# An antibody Fv against a DUF2249 domain-containing protein

The starting design is an antibody Fv that sits across helices and loops of a DUF2249 domain-containing protein from Chromatiales. Every structure and binding outcome here is computed rather than measured.

Target: MEIRLDVRDLPPPEPMQQVLDRLPELAPGDLLRMLHRRDPYPLYPILKDMGFAHTVRHRLEVPFEILIWRADGPVPDAVRNEQPGAGS

Starting design: VH: QVQLVQSGAEVKKPGASVKVSCKASGYTFRFGYMHWVRQAPGQGLEWMGWILPTFGTTNYAQKVQGRVTMTADTSTSTAYMDLRSLRSDDTAVYYCARDYFGLVFDVWGQGTTVTVSS VL: DIVMTQTPLSLSVTPGQPASISCKSSQSLVDSDGSGAVYWYLQKPGQPPQLLIYEDSYRFSGVPDRFSGSGSGTDFTLKISRVEAEDVGIYYCMQDYRMLFTFGQGTKVEIK

Co-folded model of the target and the binder:
């Protein structure tokens, strides 16, 4: 299951509050996809403390897409399928 | 109502340590960041570092790295800043200021004057 | 560390006239390694600083609409359309790039 959360037009503290409110709804293997106008660095230590993993993708018009999933569950397909190819 | 209430003024000699407290009320203390900012007499604001009370994670400004320890006690909603090996140029007003989910320093403590003199 | 350079360092303004304060960062606050923003604070005499503008251009709750922020990259500006007596104090810009924070030197605004 995927939860999509577009917070690009919300004033602080609403983007973080909405993410934190939705995290308990994630089952292992589910994905939260957040669209944000800034890279939300302050969120990342909090996610780790709460048992969530994340990755950030940069897209020209978004511009920040943050994928969040339970660290104790399987990595969602969207995370594996959308990762950059090996370059080294 | 969100409040940050700091401990009282301190007078110290060079080489001593000072520990300033900042008691928070009116919001969920363990979520969000607490920062410390100081201001020497007649000078500008200088960021010293932050702590995330939820995990105890800290980040310090380079100028004070190695001399500062920031801690938090979530059971009392209190942040602490301990500055060691004091020098006369550490004389300043020390503020705590919260960083609550993008509202960066929307609330400040009243300030704690620390005077370091021989 | 990113240095924030404010100009001017001091302003003497006739009441009702505009004021403009520039803040320039030593590097772009948006690049491939991160994204930062600029915040503006007013410290009135004898008081702690207070937030005016967050994330470059958004006015904090309760701040009069005569205050506006703008800019991107390395160049940021705070404007006061009509300076009033209660606007006296020291204005600071600050940046938050990669959770390392630095203030400008401050701009003292006074009424002449």

Numbering is sequential along each chain, and binder residues are marked heavy or light. Heavy CDR-H3 lies against target P12, P13 and the helix around M16, while CDR-H1 and CDR-H2 cover target P42 to D49. Light E55 and light D96 form salt bridges with target R38, the former also with R37.

## Heavy-chain contacts at either side

Problem: Is the heavy L103→M variant worse at binding than the starting design?

Solution: No, it is predicted to be equivalent. This CDR-H3 leucine touches target P12 and P13, while methionine keeps only P12. The start remains the working design, which changes only when a variant improves on it.

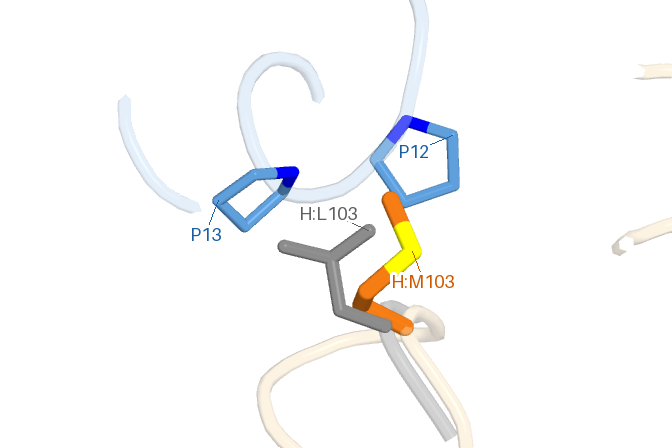
Heavy L103→M near target P12 and P13, with the old side chain gray, the new one orange and target residues blue. In every panel, a dashed line is a polar contact in that particular model; the description keeps to bonds found in a majority of the models.

Problem: Does heavy R30→K weaken or strengthen the grip?

Solution: Neither, the predicted grip is essentially unchanged. The CDR-H1 arginine only grazes target D49, and lysine keeps the charge without a lasting contact.

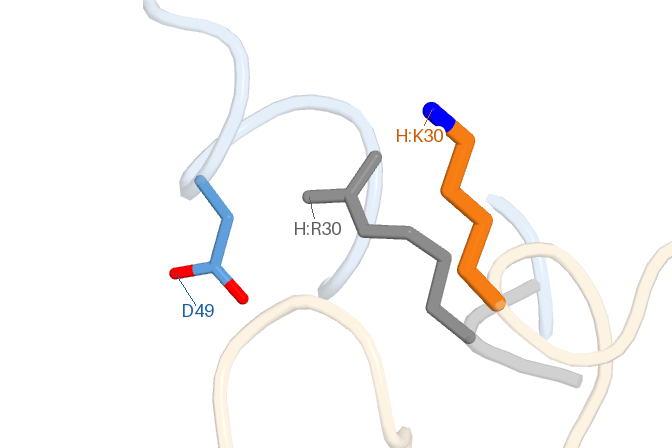
Heavy R30→K near target D49.

## The light-chain rim

Problem: How does light S35→Q affect recognition?

Solution: Modelled recognition looks much the same. The CDR-L1 serine brushes target R38 and its surroundings. Glutamine rests against that arginine, but light E55 loses its salt bridge to it, perhaps offsetting the gain.

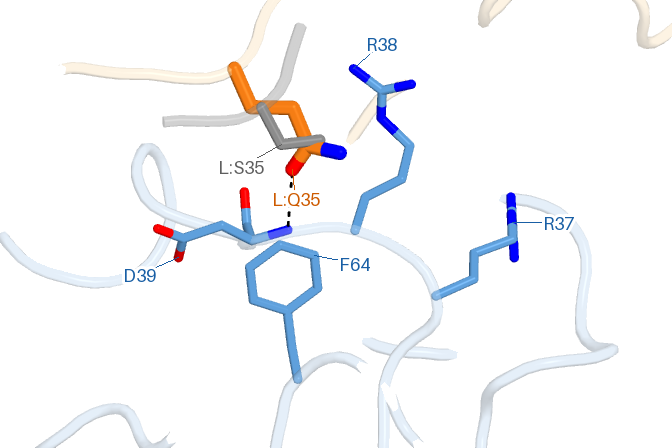
Light S35→Q near target R37, R38, D39 and F64.

Problem: Is the light Y58→L variant worse than the working design?

Solution: No, predicted binding is equivalent. Either side chain at this CDR-L2 position only skims target R37, so the ring seems dispensable.

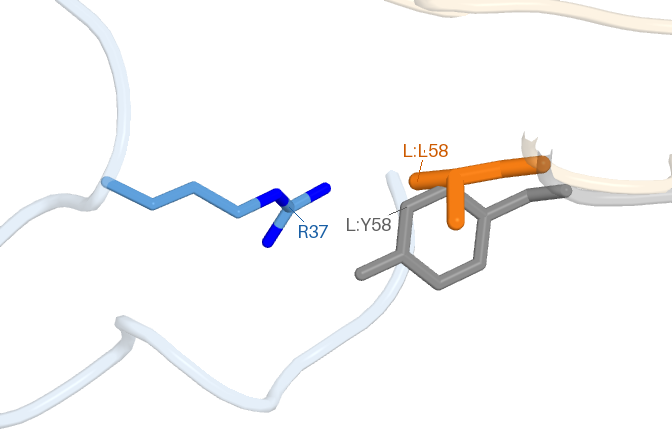
Light Y58→L near target R37.

Problem: Does light G34→Y loosen or tighten the grip?

Solution: Neither, the computed grip is about the same. Tyrosine turns a glancing CDR-L1 contact with target Y41 into packing, without evident benefit.

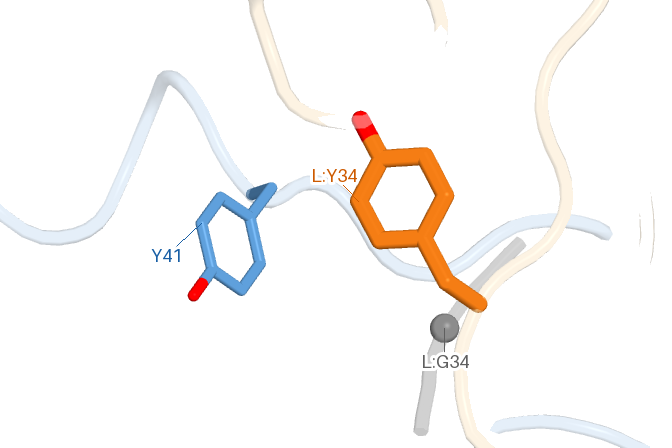
Light G34→Y near target Y41.

## The tip of CDR-H3

Problem: What does heavy G102→W do to recognition?

Solution: Predicted recognition improves greatly, and this becomes the working design. Glycine scarcely reaches target P12, whereas tryptophan lies against P12, M16 and the stretch from R38 to P42. Its broad ring probably fills vacant space between two proline-rich segments. Hydrogen bonds also appear from heavy Y100 to target Q17 and from light S35 to target R38.

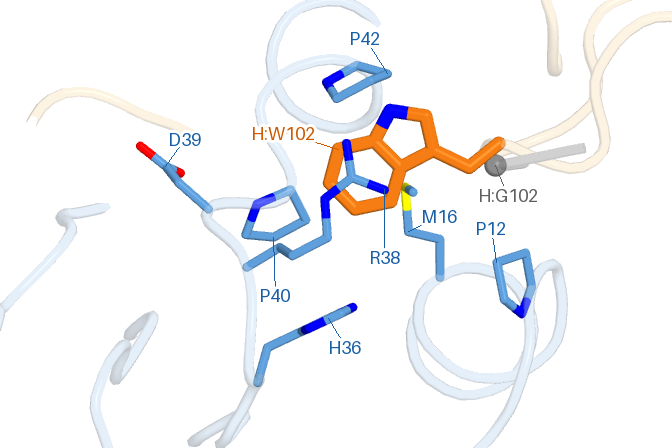
Heavy G102→W among target P12, M16, R38, P40 and P42.

Problem: Is the heavy F101→E variant worse than the working design?

Solution: Yes, predicted binding is far worse. Phenylalanine reaches the hydrophobic target residues L20, L43 and I46. Glutamate loses these, lying against target P13, P15 and M16 and hydrogen bonding to the M16 backbone. That bond probably cannot repay the lost packing and the cost of placing a charge on a nonpolar surface.

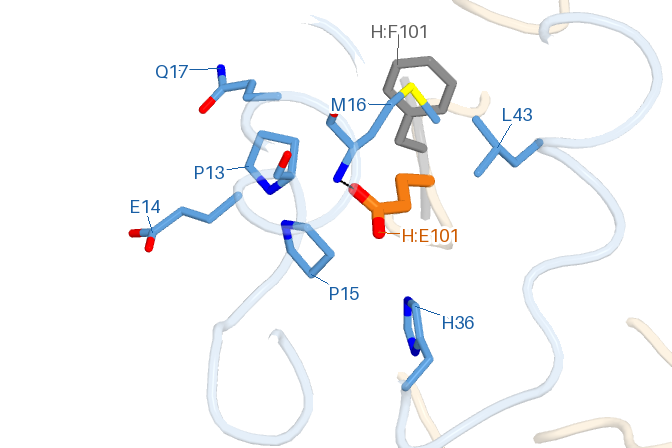
Heavy F101→E near target P13, P15, M16 and L43.

## Around the target's arginine pair

Problem: Does light E55→L weaken or strengthen the grip?

Solution: It weakens the predicted grip. The CDR-L2 glutamate forms salt bridges with target R37 and R38. Leucine touches target P12 and R38 but cannot pair with a charge, which likely explains the decline.

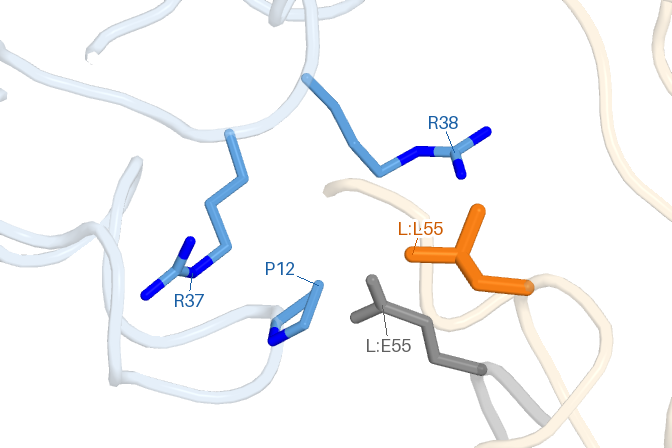
Light E55→L near target P12, R37 and R38.

Problem: What is the effect of light S35→E on recognition?

Solution: Modelled recognition suffers. The backbone hydrogen bond to target R38 survives, but serine's additional hydrogen bond disappears and no salt bridge replaces it. Since glutamine is tolerated in the starting design, the trouble may be the charge, or a bond that matters only once heavy W102 is present.

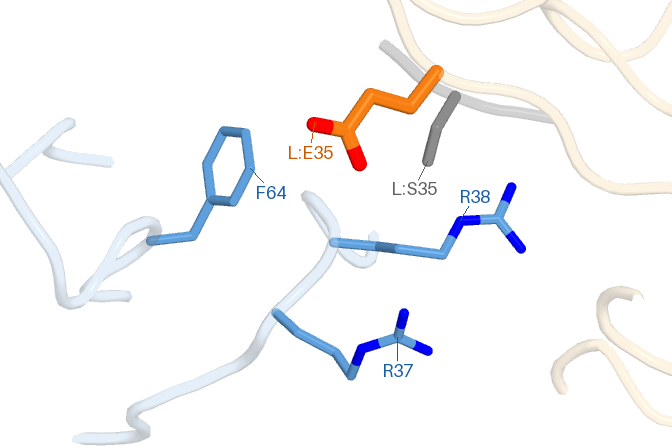
Light S35→E near target R37, R38 and F64.

## Along the target helix from P42 to D49

Problem: Does the heavy T54→N variant bind less well than the working design?

Solution: Yes, it is predicted to be worse. In CDR-H2, threonine's packing against target D49 gives way to a hydrogen bond from asparagine. Losses elsewhere, including a hydrogen bond from light S35 to target R38, may outweigh it.

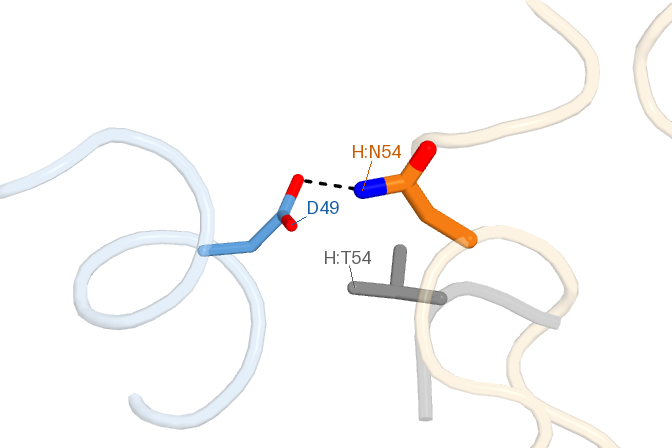
Heavy T54→N near target D49.

Problem: Does heavy Y33→F loosen or tighten the grip?

Solution: It loosens the computed grip greatly. The CDR-H1 ring still rests on target P42, but without the hydroxyl it cannot hydrogen bond to that residue's backbone. This bond appears to be an important anchor.

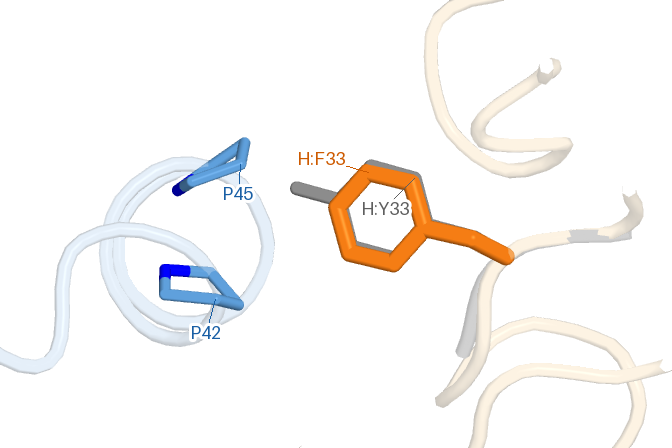
Heavy Y33→F near target P42 and P45.

## Either side of heavy W102

Problem: How does heavy F101→Y affect recognition?

Solution: Predicted recognition suffers. Tyrosine hydrogen bonds to target H36 and gains proline contacts, but leaves target L20, L43 and I46. As with glutamate, a polar group seems to draw the side chain off the hydrophobic patch.

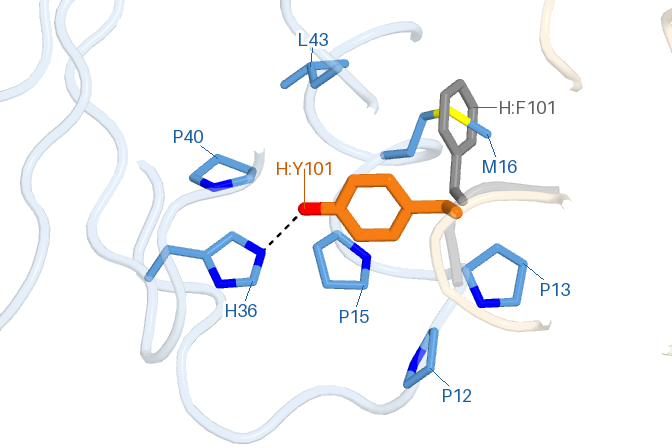
Heavy F101→Y near target P13, M16, H36, P40 and L43.

Problem: Is the heavy Y100→L variant worse than the working design?

Solution: No, it is predicted to be better, and the mutation is carried forward. Tyrosine touches target P13 and hydrogen bonds to Q17, while leucine only grazes P12 and P13. Heavy F31 shifts from target L20 and I46 onto P13 and Q17. Target D49 gains a hydrogen bond from heavy T57 and loses a salt bridge with heavy R30. The benefit may come from this rearrangement.

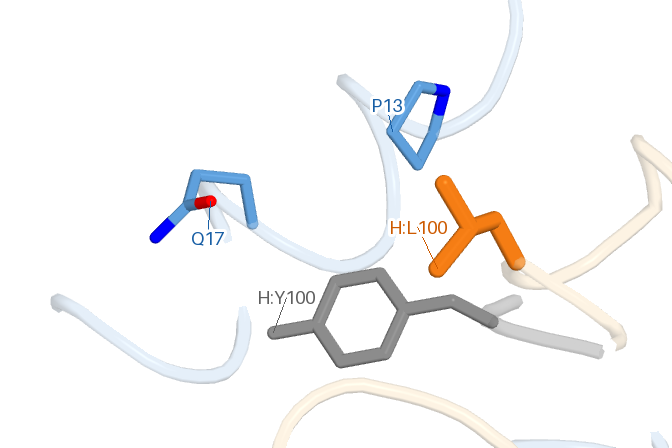
Heavy Y100→L near target P13 and Q17.

Problem: Does heavy L103→I weaken or strengthen the grip?

Solution: It weakens the modelled grip. Both isomers touch target P12, so local contacts do not explain the result. Farther away, light R98 loses a hydrogen bond to target Y41.

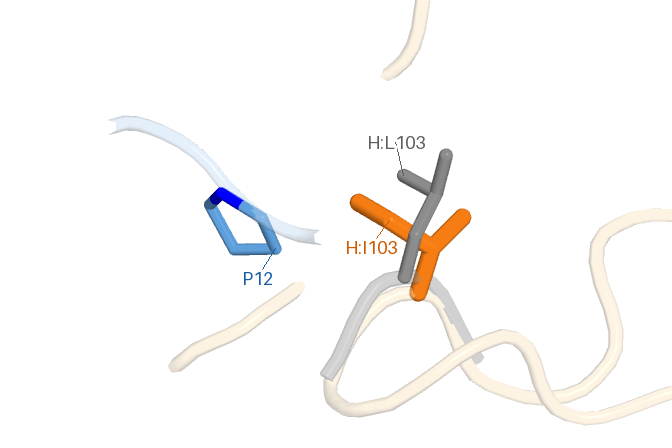
Heavy L103→I near target P12.

## Phenylalanines in CDR-H2 and CDR-H1

Problem: What does heavy F55→V do to recognition?

Solution: Computed recognition suffers. The CDR-H2 phenylalanine spans target D49 and M50, whereas valine, apparently too short, keeps only D49. Heavy T57 also loses its hydrogen bond to that aspartate.

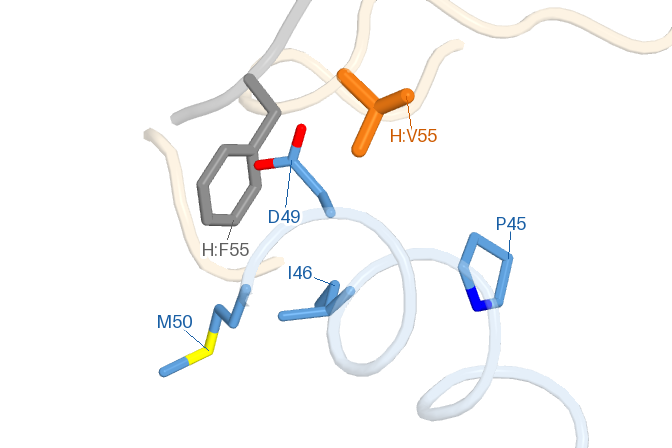
Heavy F55→V near target P45, I46, D49 and M50.

Problem: Is the heavy F29→S variant worse than the working design?

Solution: Yes, predicted binding is worse. Neither residue makes lasting contact with the target, but nearby heavy F31 moves from target P13 and Q17 to L20, I46 and M50. The phenylalanine may support CDR-H1 from within.

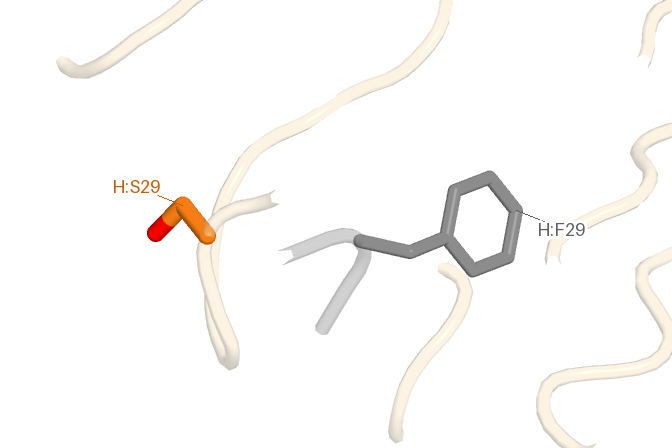
Heavy F29→S, with the old binder laid onto the new pose and no target residue close enough to draw.

## The whole interface

The best design carries heavy G102→W and heavy Y100→L. It is predicted to bind far better than the start, with a confidently modelled interface.

Final design: VH: QVQLVQSGAEVKKPGASVKVSCKASGYTFRFGYMHWVRQAPGQGLEWMGWILPTFGTTNYAQKVQGRVTMTADTSTSTAYMDLRSLRSDDTAVYYCARDLFWLVFDVWGQGTTVTVSS VL: DIVMTQTPLSLSVTPGQPASISCKSSQSLVDSDGSGAVYWYLQKPGQPPQLLIYEDSYRFSGVPDRFSGSGSGTDFTLKISRVEAEDVGIYYCMQDYRMLFTFGQGTKVEIK

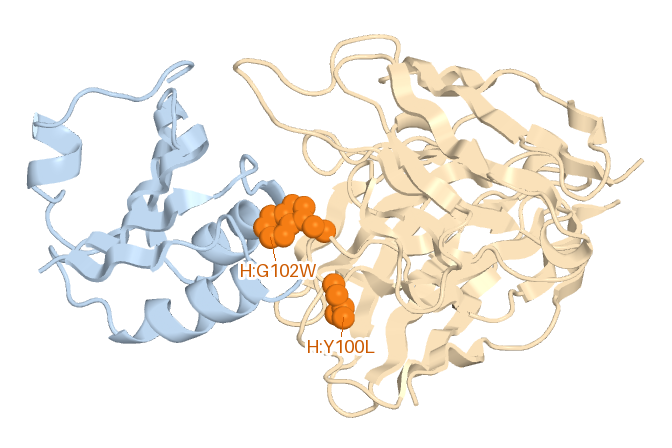
The final complex, with the target pale blue, the binder pale orange and side chains that differ from the start as orange spheres.

The predictions favor a hydrophobic CDR-H3 tip: tryptophan at heavy 102 between the target's prolines, and phenylalanine at heavy 101 against target M16 and I46. Leucine suits both flanking positions, heavy 100 and 103.

Around that core, they favor tyrosine at heavy 33 for the target P42 backbone, an acid at light 55 for target R37 and R38, and a ring at heavy 55 that reaches target M50. Small hydroxyl-bearing side chains suit light 35 and heavy 54, while added bulk at light 34 brings no predicted gain.

They argue against polar groups at heavy 101, glutamate at light 35, isoleucine at heavy 103, losing the heavy Y33 hydroxyl, and replacing heavy F29 with a small polar residue.